The starting design is a helical minibinder of 75 residues, modelled against a bacterial DUF1287 domain-containing protein.

Target sequence: MLHLEEVWVYRALGIDLQKLVHEDMRDNFSAYPSTRIWGLTKPDSNIDHRRVPNLQTFFKRHGTMLPITNNADTYKAGDIVTWMLPGNLPHIGIVVDTYAVDNKTPLIVHNIGAGSQREDVLFRYKITGHYRY

Starting design: SLYFPMTEEEYKKLAKEFLDELRKLVKGKGLSMDEAMKILFKKYGEEKVDRVFEFIAGNEENLEKLEKEYKKIIQ

Predicted complex (target, then binder):
């Protein structure tokens, strides 16, 4: 599922993620998985930043890739987490500074359907990536 | 609130349909892969097309097969 909540969070911090992803893909297209997955030969600034595989590449290139752990303490507010949902679907969300009812597991801002939600889903699916920017 | 997931069988069926369409557009009509994929996005919707190919790409063996299919389409 392609989501825009990461763009909205980063714009609130003064970071234009759509522009940064487009510029990096324009200059470094072969580092991105667009050819492997979709057979594409050039970027599209309206779409590329909404694809989880491209976002994973961007954060690996320009952020810090962190270990995937079962320890909630290692996931800090502002971190990007990616998952594989049932049906082999990549998904992405942002760790926020509020906590689940256990007062230990941070909530996630993500969009799985009709809008952005804060949910206790950090460990609900298989984590495929953990990034800090 | 969640997306409506398809079964693995449904994803594989759509992937084959999309590759057949790409082959017709590229081989039959002489379009580039980029042009053909834009037609596919418009015909089926960007979200559906992205999900189908992302499903295939979630398995590295299947992704390697997909890359080979793209090469066959463009040669």
């Amino acid at each position: 599922m392609l989501h825009l909540e990461e763009v909205w969070v980063y714009r609130a911090l003064g970071i234009d993620l759509q522009k940064l992803v487009h510029e990096d893909m324009r200059d470094n297209f072969s580092a991105y998985p667009s050819t492997r997955i979709w057979g594409l030969t050039k970027p599209d600034s309206n779409i590329d930043h909404r694809r989880v595989p491209n976002l994973q590449t961007f954060f690996k290139r320009h952020g810090t890739m962190l270990p995937i752990t079962n320890n909630a303490d290692t996931y800090k507010a502002g971190d990007i987490v990616t998952w594989m949902l049932p049906g082999n679907l990549p998904h992405i969300g942002i760790v926020v500074d509020t906590y689940a009812v256990d007062n230990k597991t941070p909530l996630i801002v993500h969009n799985i359907g009709a809008g952005s939600q804060r949910e206790d889903v950090l460990f609900r699916y298989k984590i495929t990536g953990h990034y800090r920017y | 609130s969640l997306y409506f997931p398809m079964t693995e069988e449904e994803y594989k069926k759509l992937a084959k349909e999309f590759l057949d369409e790409l082959r017709k557009l590229v081989k039959g009509k002489g379009l580039s892969m980029d042009e053909a994929m834009k037609i596919l996005f418009k015909k089926y919707g960007e979200e559906k097309v992205d999900r189908v190919f992302e499903f295939i790409a979630g398995n590295e063996e299947n992704l390697e097969k997909l890359e080979k299919e793209y090469k066959k389409i463009i040669q």

Every structure and outcome described here is a prediction, and none rests on a binding measurement.

Helices 2, 3 and 4 of the binder gather around the target segment from R36 to K42. Binder residues M37, F53, E54 and Y70 lie against target W38, and binder D34 hydrogen-bonds to the target loop at T41 and K42. Salt bridges join binder E46 to target R50, binder D50 to target R51, and binder E60 and E67 to target R36. Binder Y3, R51 and F55 meet another target patch, from L85 to L89. Each step is compared with the working design, the best-ranked sequence up to that point.

Step 1, Y3L/E54W/E67D, ranks far worse than the start. Before the change, Y3 hydrogen-bonds to the backbone of target P86, E54 rests on target W38, P53 and P90, and E67 pairs with target R36. The variant cannot be placed reliably, and no one substitution can be blamed.

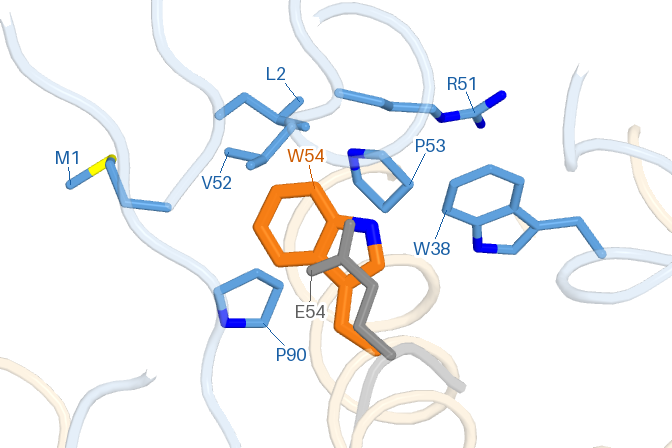
E54W near target W38, P53 and P90, with the old side chain in gray, the new one in orange and target residues in blue. Throughout, dashed lines are the polar contacts of just the one model drawn; only those that persist from model to model count as bonds in the text.

In step 2, D50E is predicted to impair binding severely. D50 forms a salt bridge with target R51, whereas the glutamate variant has no dependable binding mode. The charge is unchanged, so the extra methylene may be more than this site accommodates.

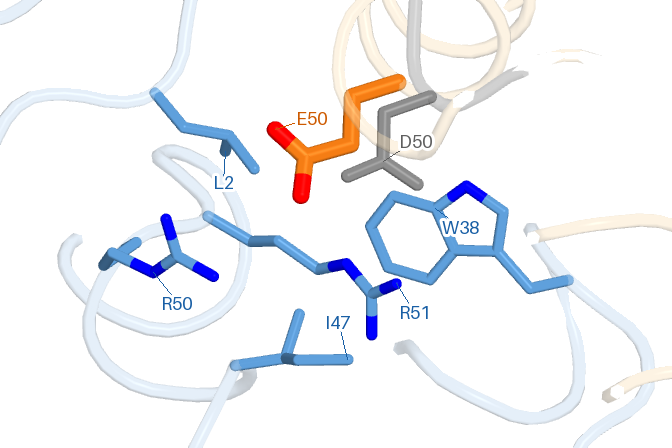
D50E near target W38, R50 and R51, with the variant overlaid on the earlier pose.

E60A, in step 3, also ranks far worse. Alanine removes the carboxylate that pairs with target R36, and the binder's placement becomes uncertain. This suggests that binder E67 alone is not enough to hold that arginine.

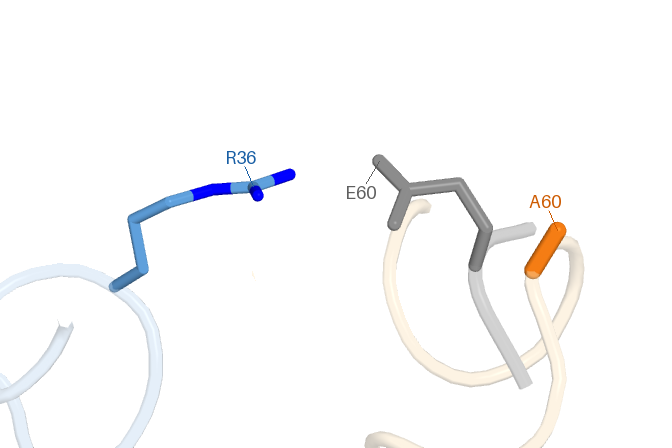
E60A beside target R36, with the variant overlaid on the earlier pose.

Step 4 introduces E54Y, which is predicted to stabilize the complex greatly. The tyrosine keeps the contacts with target W38, P53 and P90 and also reaches target L89. An aromatic ring probably suits this nonpolar surface better than a carboxylate, which is costly to shield from water. Elsewhere, binder F41 meets target I47, and binder D50 gains packing and a hydrogen bond with target W38. Binder F55 eases away from target N88, as do binder A57 and L63 from target I37. E54Y enters the working design.

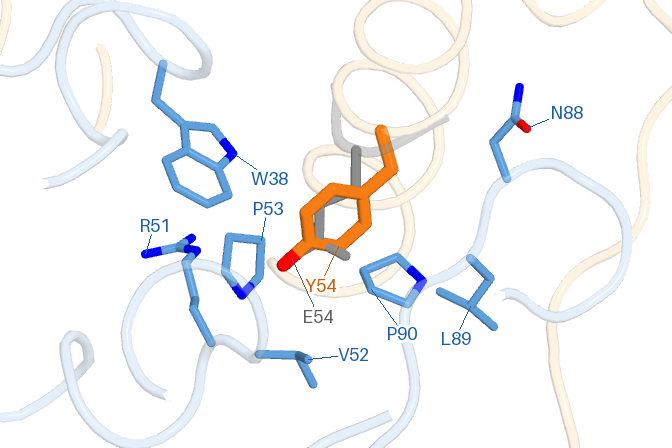
E54Y among target W38, P53, L89 and P90.

Step 5, D34E/E46Q/Y54W, ranks far below the new working design. It alters the residue bonded to target T41 and K42, neutralizes the partner of target R50, and enlarges the ring against target W38. No credible complex emerges. Tryptophan at position 54 also appears in step 1, but neither step isolates it.

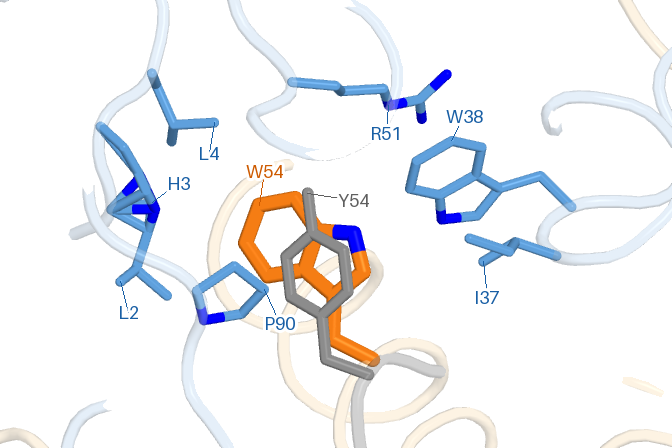
Y54W near target I37, W38, R51 and P90.

With E67R in step 6, binding is predicted to be impaired. The glutamate lies along target R36 and forms a salt bridge with it, while the arginine only grazes it. Binder E60 also loses its bridge to that residue, and binder F41 leaves target I47. Repulsion between like charges is a likely cause.

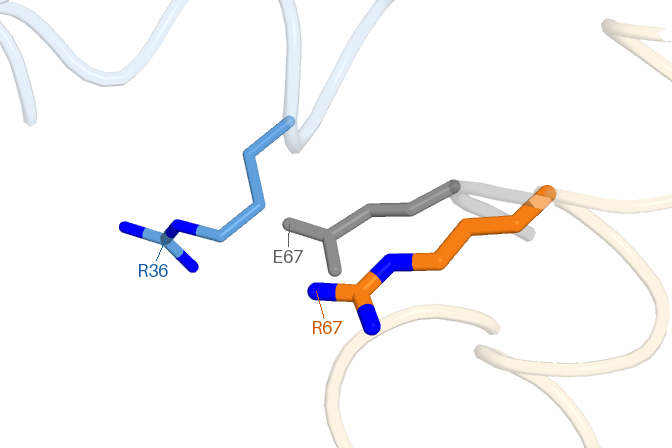
E67R beside target R36.

Step 7, Y3L/M37V/R51E, is predicted to destabilize the complex greatly. In the working design, Y3 touches target P86, M37 covers target W38 and L40, and binder R51 leans on target L89. None of the replacements keeps a steady contact, and the binder shifts on the target. Shorter side chains and a reversed charge could each contribute.

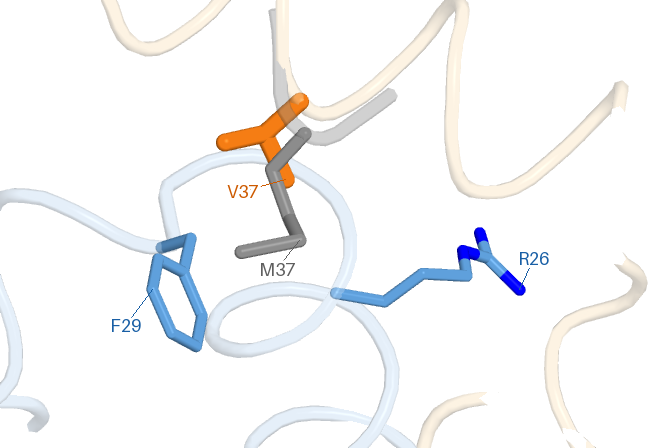
M37V near target R26 and F29, with the old binder overlaid on the new pose.

Y70F ranks worse in step 8. Phenylalanine still sits against target I37, W38 and G39, but lacks the hydroxyl that bonds to the backbone of target I37. A new contact between binder E46 and target L2 does not make up the difference. Since the ring packing survives, the hydrogen bond itself appears to matter.

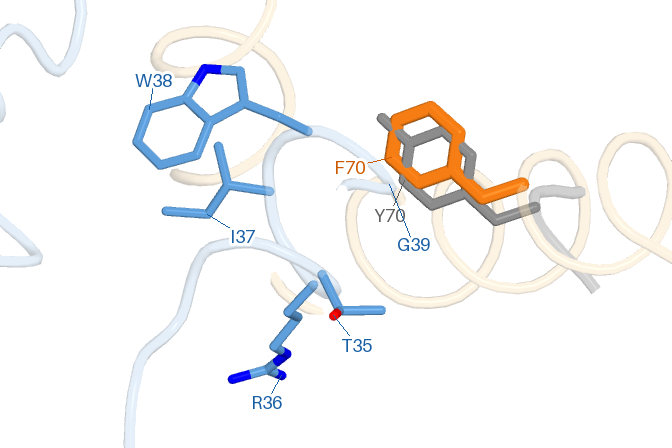
Y70F against target I37, W38 and G39.

Step 9 combines L2I/F53L/Y70L and ranks far worse. At binder position 2, contact with target I112 fades, while L53 still reaches target W38. L70 loses the hydrogen bond to target I37 and most of the tyrosine's packing. Binder E60 and L63 also let go of target R36, although binder F41 and Y54 find new contacts at target W38 and I37, respectively. A loosened helix 4 is a plausible explanation, but the substitutions cannot be separated.

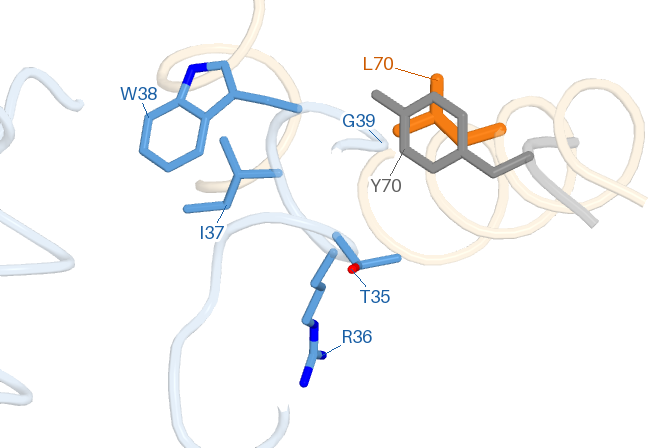
Y70L beside the target segment from T35 to G39.

In step 10, M33F is predicted to impair binding sharply. Both side chains rest on target G39, so the local contact does not explain the result. Farther away, binder E60 loses its salt bridge to target R36 and binder E67 its packing there, while binder F41 and F53 alter their contacts. The rigid ring may disturb the fit at a distance.

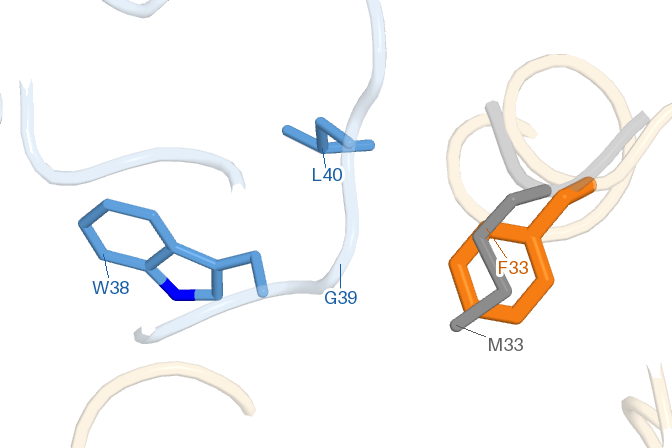
M33F near target W38, G39 and L40.

D34S, in step 11, is predicted to destabilize the complex. Aspartate fits against target L40, T41 and K42, hydrogen-bonding to the T41 side chain and to the backbone of T41 and K42. Serine only brushes this loop, probably because a short, neutral side chain cannot stand in for a carboxylate as an acceptor.

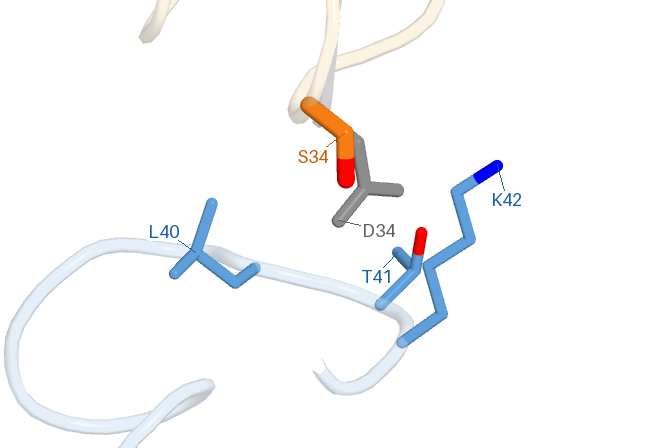
D34S at target L40, T41 and K42.

Step 12, E60T, ranks far worse. Threonine makes no lasting contact in place of the salt bridge to target R36, and the binder moves. Binder E67 loses its own bridge to that arginine, and binder F41 and R51 part from target I47 and L89, respectively. Together with E60A, this points to E60 as an anchor for the overall placement.

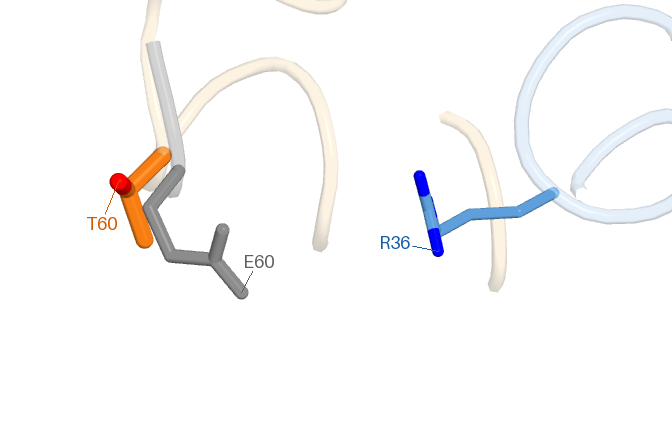
E60T beside target R36.

K38M in step 13 leaves predicted binding about the same and is not carried forward. The lysine's salt bridge with target D44 gives way to glancing methionine contacts with target D44 and I47. This ion pair seems to add little.

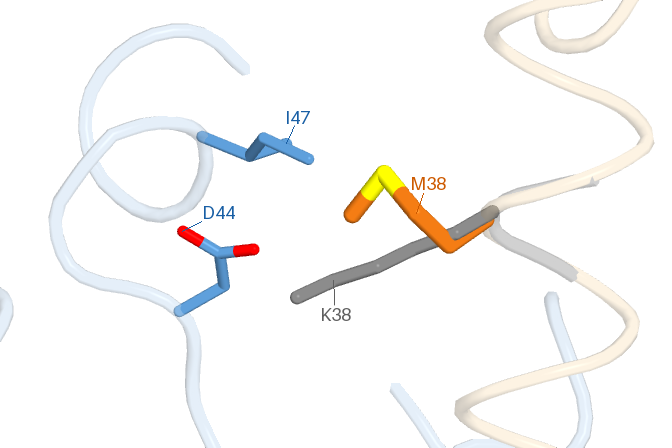
K38M near target D44 and I47.

Step 14, M37L/F55H/L63Q, ranks far below the working design. Beforehand, M37 contacts target W38 and L40, F55 skims target G87 and N88, and L63 lies against target R36. The variant adds branching at the first site and polarity at the others, but its placement is too uncertain to show which matters.

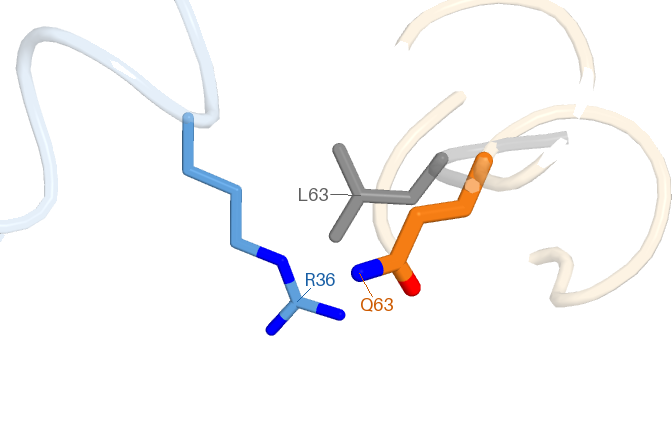
L63Q beside target R36, with the variant overlaid on the earlier pose.

For D34Y/L63Q/Y70V in step 15, the prediction is a large loss of binding. The substitutions remove the carboxylate bonded to target T41 and K42, the leucine against target R36, and the phenol that engages target I37 to G39. No reliable arrangement is found. The result agrees with the single substitutions at positions 34 and 70, though it cannot be assigned to either.

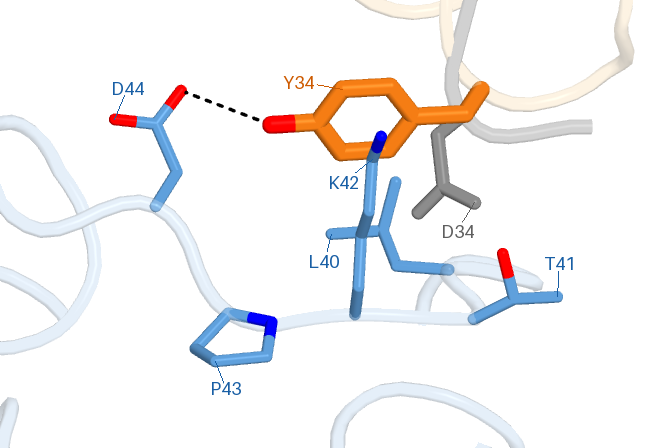
D34Y beside the target loop from L40 to D44.

Step 16, D34E/M37Y/F55Y, is predicted to improve binding. E34 preserves the aspartate's hydrogen bonds to target T41 and K42. Y37 keeps the methionine's contacts with target W38 and L40 and adds a hydrogen bond to the W38 backbone. Y55 settles onto target G87, which phenylalanine only skims. Binder D50 loses its hydrogen bond to target W38, and binder F41 its contact with target I47. The new backbone bond and closer packing may outweigh these losses, but no substitution is tested alone. All three join E54Y in the working design.

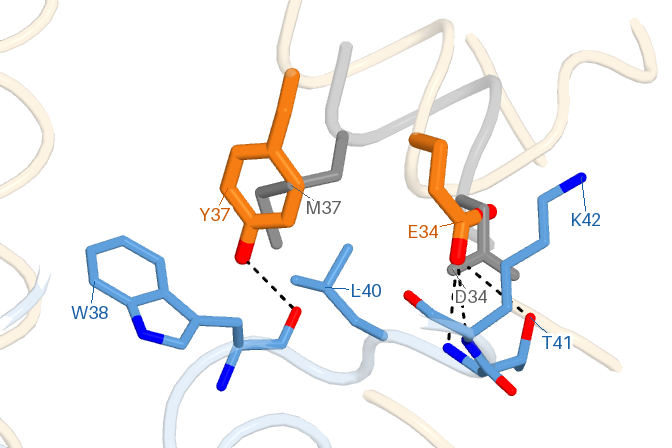
D34E and M37Y against target W38, L40, T41 and K42.

Step 17 applies E67R to this updated design, and it again ranks worse. The glutamate's packing and salt bridge with target R36 disappear, and the arginine finds no stable partner. The same outcome in two backgrounds supports a preference for negative charge here.

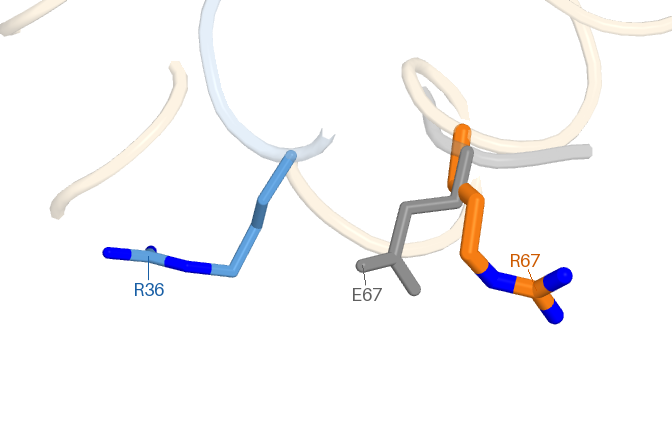
E67R next to target R36.

In step 18, I39L/F53P/A57D is predicted to destabilize the complex strongly. Binder position 39 has no persistent target contact with either side chain. Binder P53 retains contact with target W38 and adds target I37, while D57 loses the alanine's faint contact with target I37 and N88. Binder Y54 loses its backbone hydrogen bond to target N88 and its contact with target L89, and binder Y3 no longer rests on target P86. Proline may distort helix 3, and aspartate may be poorly placed near a nonpolar side chain, but neither effect is isolated.

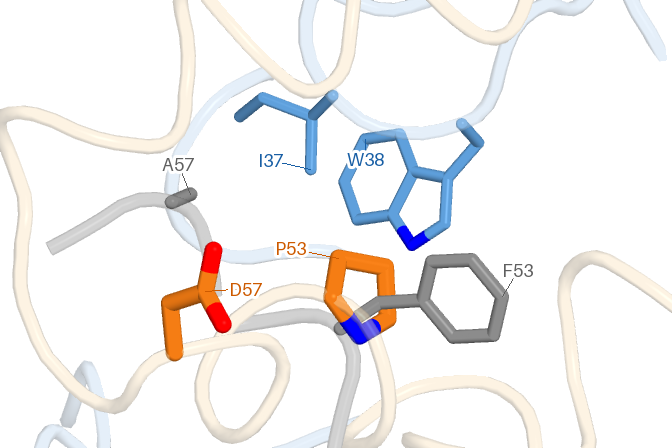
F53P and A57D near target I37 and W38.

The best design overall is that of step 16, which carries D34E/M37Y/E54Y/F55Y. It ranks far better than the start, and its interface is predicted with confidence.

Final design: SLYFPMTEEEYKKLAKEFLDELRKLVKGKGLSMEEAYKILFKKYGEEKVDRVFYYIAGNEENLEKLEKEYKKIIQ

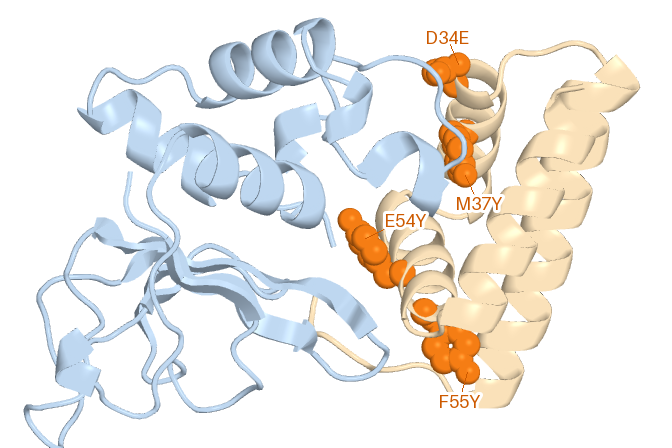
The whole final complex, with the target in pale blue, the binder in pale orange and the side chains that differ from the start as orange spheres.

The predictions favor a binder that surrounds target W38 with aromatic side chains and hydrogen-bonds to the nearby backbone. Tyrosine at binder position 54, spanning target W38, P53, L89 and P90, gives the clearest gain, and position 70 prefers tyrosine with its hydroxyl on the backbone of target I37. Tyrosines at binder positions 37 and 55 are favored as part of a set with E34. Position 34 appears to need a carboxylate for target T41 and K42, and either aspartate or glutamate can supply it. Binder Y3 and F53 add packing, although they are changed only in combinations.

Around this core, the predictions favor acids facing the target's arginines: binder E60 and E67 for R36, binder D50 for R51 and, on weaker evidence, binder E46 for R50. The salt bridge from binder K38 appears dispensable. The substitutions to avoid are small neutral residues at position 60, arginine at 67, serine at 34, phenylalanine at 33 or 70, and even glutamate at 50. Tryptophan at 54 and proline within helix 3 are also suspect, though neither is tested on its own.